Biochemist: The target is a DUF4351 domain-containing protein from Castellaniella caeni: MMIAEKPGSWAQHWRQEGQIEGRVEGQADLLLRQIQRCFGPISEEIEQRVRTAKTEQLEIWSLNILDAVTLAGVFQDAMGQ

The starting design is an antibody Fv: VH: EVQLQESGPSLVKPSQTLSLTCSVTGDSVTGNLWSWIRKFPGNKLEYMGYIAIKGIIYYHPSLKSRISITRDTSKNQYYLQLNSVTTEDTATYYCARFEYEYWGQGTSVTVSS VL: DIVLTQSPATLSVTPGDSVSLSCRASQSVSSHLHWYQQKSHESPRLLIKYATTLVSGIPSRFSGSGSGTDFTLSINSVETEDFGMYFCQQDRSNPFTFGGGTKLEIK

Computed backbone of the complex, before any changes:
């Protein structure tokens, strides 16, 4: 006979959501510090853009910065947008 | 271990050019943002400018007409050049790496005839 | 230019006291405010970055708080090696600027 695991499933879901949100905030903070070291101080518009981006976008931009020669080049997607 | 060391003259005459070198060990001058900061008599600090990883250069507006910051990757050094100095440029000059706890020891420069 | 005003100019305390140093910006710097210590004959030493983040290797008796225009550096139970100058610095916008400093001295 299996014992039902009622409260653990919603608690694990909520804990997982908190870990994902914390990871995204950490990625944004790291990228902003990298941008600052590469290009200097960041405008409020750029800071907001990075802080509101999803993790997939942050991952793209974090790779782009390695090769970018301009700040605009950091924010291009893989299609050259 | 990252280390920075300033070198250059301790005495410069008015109207001459002050040239300082920052020698960097333990990191690359193209791998970070590198700054020049000076401290006047009376404990006033001024951020003079920087050279960033991608080669972006910033100069304090009050110095823009007479300051130059450059780097030499082969020597792992970066430089400050300040033209047309006056006695008001008398200060201790520091090189520093941005955001981290790495400063040179500082070099005292007196501008006097 | 963003002016950073530090107060008090001098703070005289006995070792073991807890103190707070103020830095006020003439306009918002968000959290782009950093704290340095400078002792006689030494280079500045970064204590706190981005208003609240303790730098690795700095004793935990140091802490920073605030955002926007009002910032505080706190030292819990001052030790004899803590005496010296303290500066705040903003890098939110060019030109980057420093405060005028607070001298922490033994009473």
């Amino acid at each position: 006979m299996m014992i039902a695991e009622k409260p653990g499933s919603w608690a694990q879901h909520w804990r997982q959501e908190g870990q994902i949100e914390g990871r995204v905030e950490g990625q944004a903070d790291l990228l902003l510090r990298q941008i600052q070291r590469c290009f200097g101080p960041i405008s409020e518009e750029i800071e907001q853009r990075v802080r509101t981006a999803k993790t997939e976008q942050l991952e793209i931009w974090s790779l782009n910065i390695l090769d970018a020669v301009t700040l605009a080049g950091v924010f291009q997607d893989a299609m050259g947008q | 271990e990252v280390q920075l060391q300033e070198s250059g003259p301790s005495l410069v005459k008015p109207s001459q050019t002050l040239s300082l070198t920052c020698s960097v060990t333990g990191d690359s001058v193209t791998g970070n943002l590198w700054s020049w900061i000076r401290k006047f008599p009376g404990n006033k600090l001024e951020y003079m400018g920087y050279i960033a990883i991608k080669g972006i250069i910033y100069y304090h507006p009050s110095l823009k007409s007479r300051i130059s910051i450059t780097r030499d990757t082969s020597k792992n050094q970066y430089y400050l050049q300040l033209n047309s100095v006056t006695t008001e440029d008398t200060a201790t000059y520091y090189c520093a790496r941005f955001e981290y706890e790495y400063w040179g020891q500082g070099t005292s420069v007196t501008v006097s005839s | 230019d963003i002016v950073l005003t530090q107060s008090p100019a001098t703070l005289s305390v006995t070792p073991g006291d807890s103190v707070s140093l103020s830095c006020r910006a003439s306009q918002s710097v968000s959290s782009h405010l950093h704290w340095y210590q400078q002792k006689s004959h030494e280079s500045p030493r970064l204590l706190i970055k981005y208003a609240t983040t303790l730098v690795s290797g700095i004793p935990s008796r140091f802490s920073g708080s605030g955002s926007g225009t009002d910032f505080t550096l706190s030292i819990n139970s001052v030790e004899t090696e803590d005496f010296g100058m303290y500066f705040c610095q903003q890098d939110r916008s060019n030109p980057f600027t420093f405060g005028g400093g607070t001298k922490l001295e033994i009473k």

How does it sit?

Structural biologist: Every structure and binding effect here is computed rather than measured, and numbering is sequential along each chain. The heavy-chain loops gather around the end of a target helix, Arg33 to Phe39. The light chain also touches that helix and reaches target Pro41 in the following loop and Glu44 and Glu47 in the next helix.

Biochemist: Is heavy-chain Asn32Asp, in CDR-H1, harmful or helpful?

Structural biologist: Helpful, the prediction says. Asparagine only grazes target Arg37, whereas aspartate lies against it and forms a salt bridge. Pairing opposite charges probably explains the gain, and this candidate becomes the best design so far.

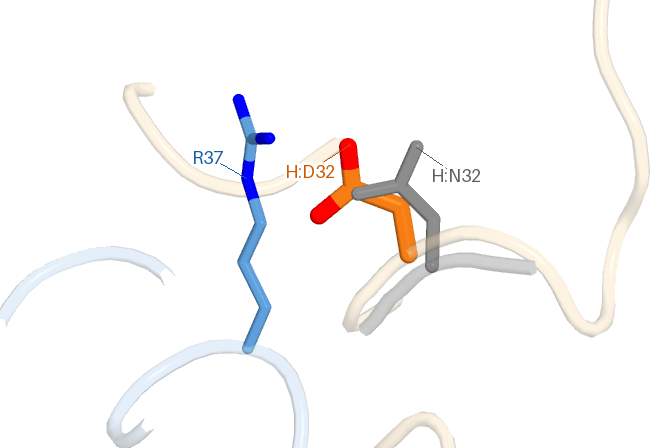
Heavy-chain Asn32Asp beside target Arg37, with the old side chain gray, the new one orange and the target blue. Each close-up shows one of several predicted models, with close polar atoms joined by dashes; the text goes by what most predictions agree on, which may be fewer bonds.

Biochemist: Does adding heavy-chain Lys54Met, in CDR-H2, make a stronger binder than the best design so far?

Structural biologist: No, it is predicted to be weaker. Methionine keeps the backbone hydrogen bond to target Cys38 and adds packing against target Lys6 and Val69. However, lysine's hydrogen bonds to the target backbone at Ile65, Leu66 and Ala68 disappear. Extra packing apparently cannot replace that amino group, so lysine stays.

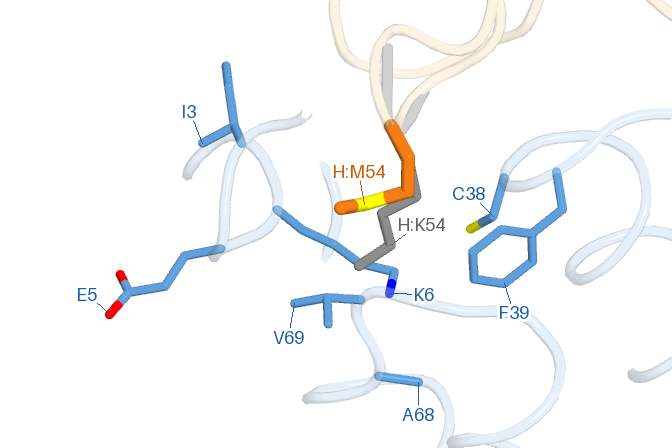
Heavy-chain Lys54Met, with the old binder laid onto the new pose, near target Lys6, Cys38, Phe39, Ala68 and Val69.

Biochemist: How would you rate heavy-chain Ala52Val, also in CDR-H2?

Structural biologist: Beneficial, as modelled. Alanine hardly reaches the helix end, while valine rests against target Cys38 and Phe39, probably filling a hydrophobic gap. Elsewhere, the backbone of light-chain Asp91 gains a hydrogen bond to target Gln36, and heavy-chain Tyr50 loses its packing against target Gly40. Val52 joins Asp32 in the best design so far.

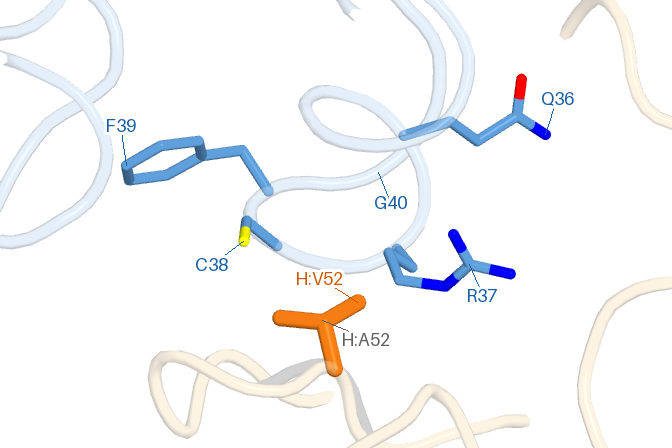
Heavy-chain Ala52Val with target residues Gln36 through Gly40.

Biochemist: Up, down or flat: where does light-chain Asp91Gly, in CDR-L3, take binding?

Structural biologist: Down, in the prediction. Aspartate hydrogen-bonds to target Gln36 through its side chain and backbone. Glycine loses that hold and merely brushes target Pro41, which likely explains the drop. Aspartate stays.

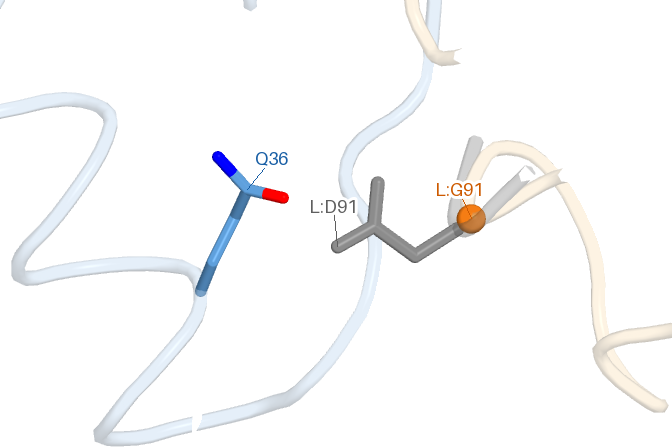
Light-chain Asp91Gly beside target Gln36.

Biochemist: Is light-chain Asn94Thr, in the same loop, enhancing, neutral or detrimental?

Structural biologist: Strongly detrimental to computed affinity, so it is dropped. Asparagine sits against target Pro41, which the branched threonine scarcely touches. Heavy-chain Tyr58 picks up packing against that proline, though, so the contacts leave the size of the loss unexplained.

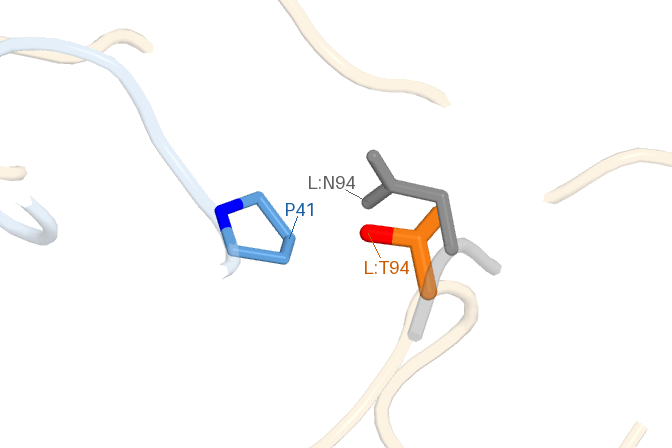
Light-chain Asn94Thr beside target Pro41.

Biochemist: Does heavy-chain Ile53Asp, in CDR-H2, harm or help?

Structural biologist: It harms predicted binding greatly. Isoleucine lies against target Arg37 and Cys38. Aspartate keeps the backbone hydrogen bond to that arginine but loses the packing against it, and forms no salt bridge. Heavy-chain Glu99 also loses its salt bridge to the arginine, and heavy-chain Lys54 its bonds to target Ile65 and Leu66. Nonpolar bulk seems more useful here than charge, and isoleucine stays.

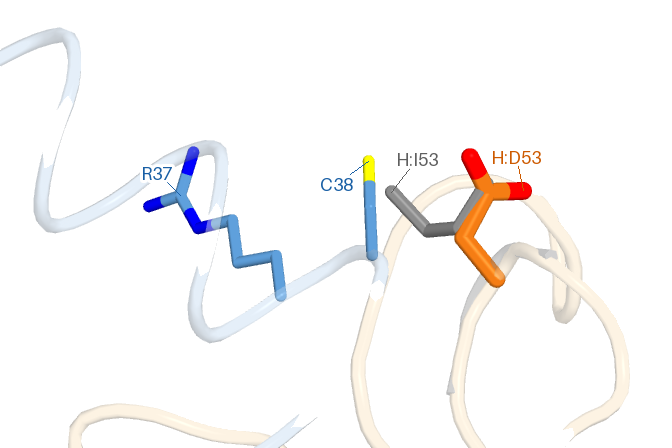
Heavy-chain Ile53Asp with target Arg37 and Cys38.

Biochemist: Is the light-chain Asn94Gly candidate stronger than the best design so far?

Structural biologist: No, it is modelled as far weaker and is set aside. With no side chain, glycine makes little contact with target Pro41, although heavy-chain Tyr58 again packs there. Heavy-chain Lys54 loses its bonds to target Ile65 and Leu66, suggesting a disturbance beyond the mutated loop.

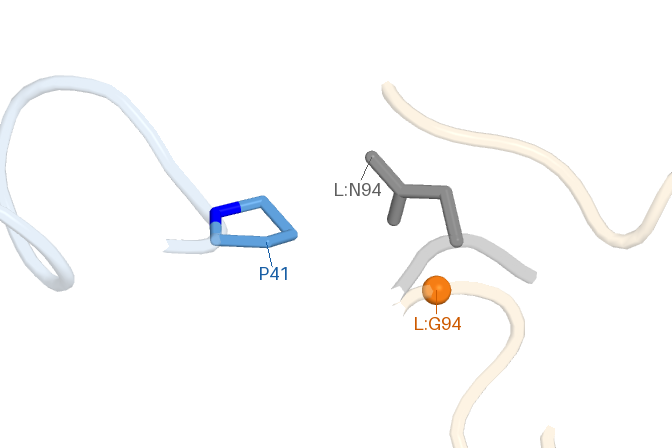
Light-chain Asn94Gly beside target Pro41.

Biochemist: How does heavy-chain Ile53Thr rate?

Structural biologist: Very harmful, by prediction. Threonine is branched like isoleucine but shorter and polar. It keeps the backbone bond to target Arg37 yet loses the packing there, a likely cause. Heavy-chain Lys54 also lets go of target Leu66, while heavy-chain Glu99 gains contact with target Arg33. Isoleucine remains.

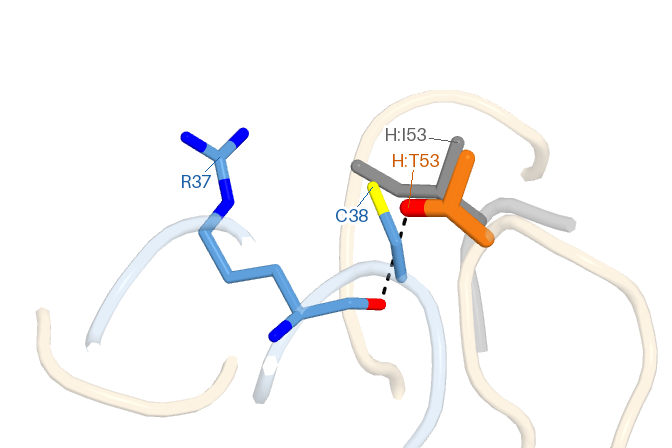
Heavy-chain Ile53Thr with target Arg37 and Cys38.

Biochemist: With heavy-chain Phe98Tyr, in CDR-H3, is binding up, down or flat?

Structural biologist: About flat, as computed. Either ring lies against target Gln36 and Arg37, and the added hydroxyl finds no evident partner. The best design so far keeps phenylalanine.

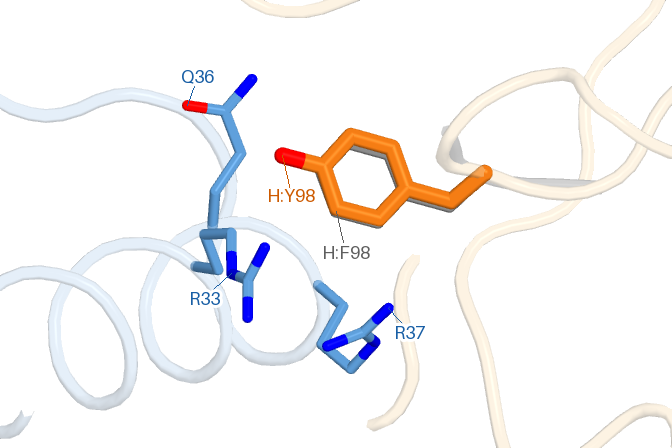
Heavy-chain Phe98Tyr with target Arg33, Gln36 and Arg37.

Biochemist: Would you class heavy-chain Tyr58Asp, in CDR-H2, as enhancing, neutral or detrimental?

Structural biologist: Severely detrimental in the model. Tyrosine covers target Phe39 and Gly40 and hydrogen-bonds to the backbone of that phenylalanine. Aspartate makes no lasting contact with the target, probably because it is too short. Tyrosine stays.

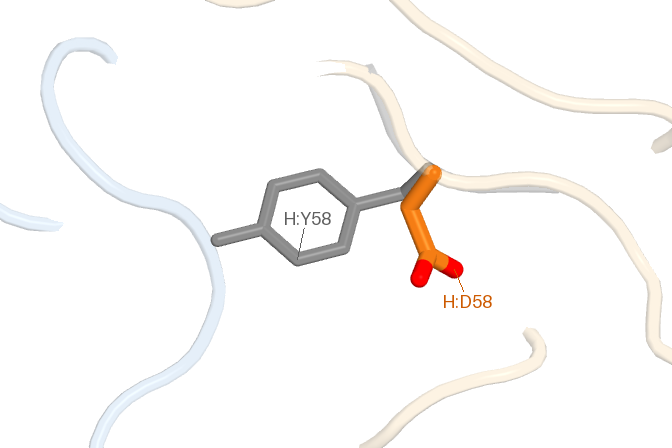
Heavy-chain Tyr58Asp, with the old binder laid onto the new pose and no target residue close enough to draw.

Biochemist: Is light-chain Asp91Ser harmful or helpful?

Structural biologist: Harmful, going by the prediction, so it is not kept. Serine preserves the backbone hydrogen bond to target Gln36 but loses the side-chain one, and heavy-chain Glu99 loses its salt bridge with target Arg37. Together with the glycine result, this suggests the carboxylate itself matters.

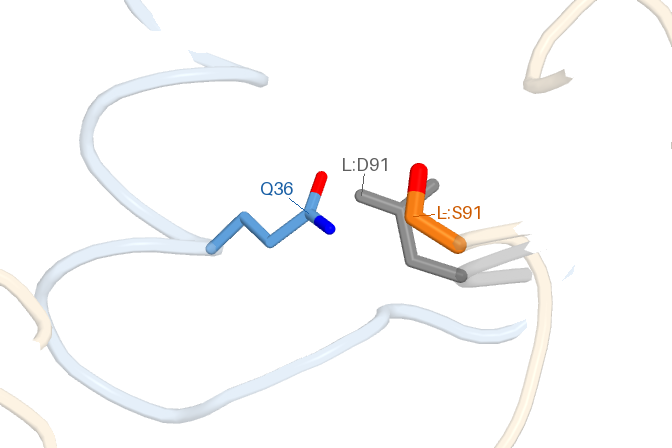
Light-chain Asp91Ser beside target Gln36.

Biochemist: Does heavy-chain Ile53Asn bind more strongly than the best design so far?

Structural biologist: No, it is expected to bind far more weakly and is dropped. The backbone bond and the contact with target Cys38 survive, but target Arg37 loses its packing here and its salt bridge with heavy-chain Glu99. Aspartate, threonine and asparagine all give up that packing, pointing to a need for hydrophobic surface beside the arginine.

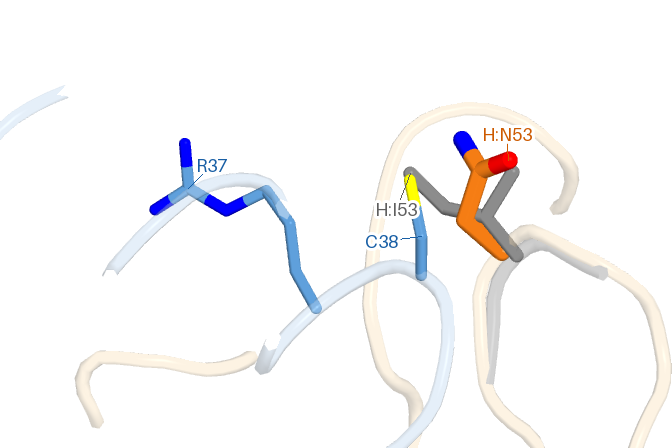
Heavy-chain Ile53Asn with target Arg37 and Cys38.

Biochemist: What is your rating of heavy-chain Tyr50Arg, in CDR-H2?

Structural biologist: Most likely very harmful to predicted binding. Tyrosine only skims target Gly40 and Pro41, and with arginine the complex cannot be placed reliably, so contacts cannot explain the result. Tyrosine is retained.

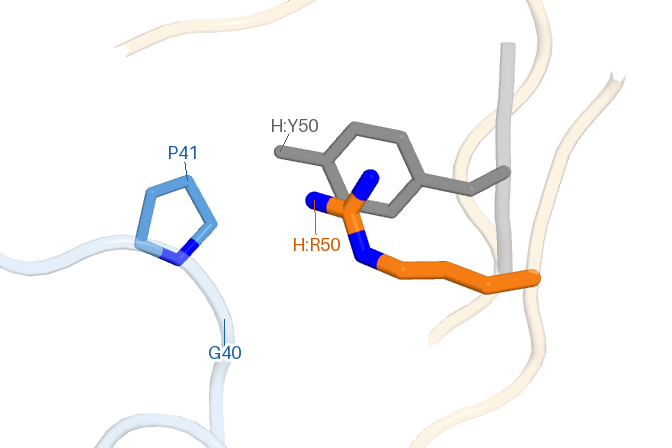
Heavy-chain Tyr50Arg with target Gly40 and Pro41.

Biochemist: Up, down or flat for heavy-chain Val52Gly?

Structural biologist: Sharply down, as modelled. Glycine gives up valine's packing against target Cys38 and Phe39 and just grazes target Arg37. Heavy-chain Lys54 also loses its backbone bond to that cysteine, so valine may steady the loop as well as fill space. It stays.

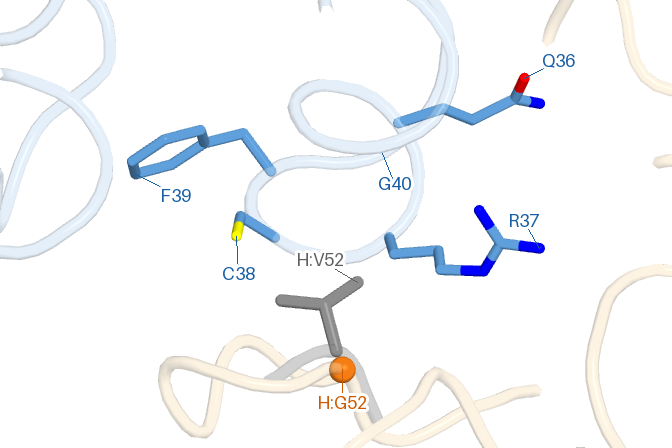
Heavy-chain Val52Gly with target residues Gln36 through Gly40.

Biochemist: How do you classify light-chain Asn94Glu: enhancing, neutral or detrimental?

Structural biologist: Highly detrimental to predicted affinity, so asparagine stays. Glutamate still lies against target Pro41, so that contact alone cannot explain the preference. Losses elsewhere may contribute: heavy-chain Lys54's bond to target Leu66, heavy-chain Glu99's salt bridge with target Arg37, and light-chain Asp91's backbone bond to target Gln36. Light-chain His32 does gain a hydrogen bond to target Glu47.

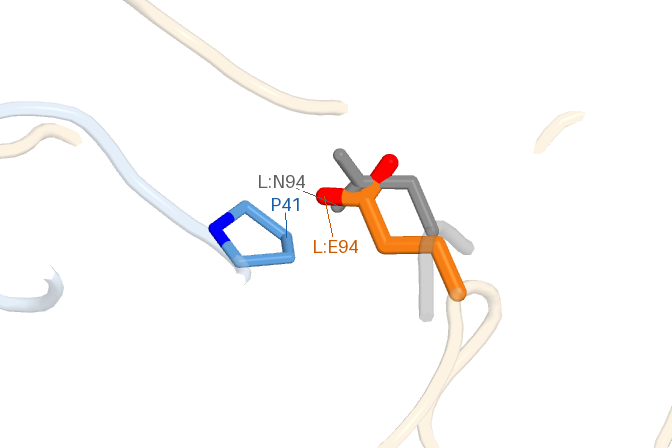
Light-chain Asn94Glu beside target Pro41.

Biochemist: Which design is best overall?

Structural biologist: The one carrying the heavy-chain mutations Asn32Asp and Ala52Val. It is predicted to bind far better than the start, with a confidently modelled interface.

Its sequence is: VH: EVQLQESGPSLVKPSQTLSLTCSVTGDSVTGDLWSWIRKFPGNKLEYMGYIVIKGIIYYHPSLKSRISITRDTSKNQYYLQLNSVTTEDTATYYCARFEYEYWGQGTSVTVSS VL: DIVLTQSPATLSVTPGDSVSLSCRASQSVSSHLHWYQQKSHESPRLLIKYATTLVSGIPSRFSGSGSGTDFTLSINSVETEDFGMYFCQQDRSNPFTFGGGTKLEIK

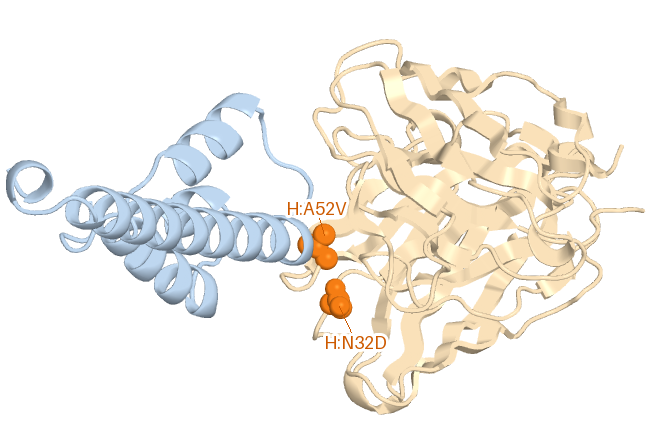
The whole final complex, target pale blue and binder pale orange, with heavy-chain Asp32 and Val52 as orange spheres.

Biochemist: What does this target want from a binder?

Structural biologist: The predictions favor a close fit around target Gln36 through Pro41. On the heavy chain, they favor acidic Asp32 and Glu99 pairing with target Arg37, hydrophobic Val52 and Ile53 against the helix end, and Lys54 and Tyr58 hydrogen-bonding to the target backbone. Heavy-chain position 98 accepts phenylalanine or tyrosine. On the light chain, they favor Asp91 for target Gln36 and Asn94 beside target Pro41.

They disfavor small polar residues at heavy-chain position 53, trading heavy-chain Lys54's hydrogen bonds for packing, and shortening heavy-chain Val52, heavy-chain Tyr58 or light-chain Asp91. They also favor leaving heavy-chain Tyr50 and light-chain Asn94 alone, modest as their contacts look.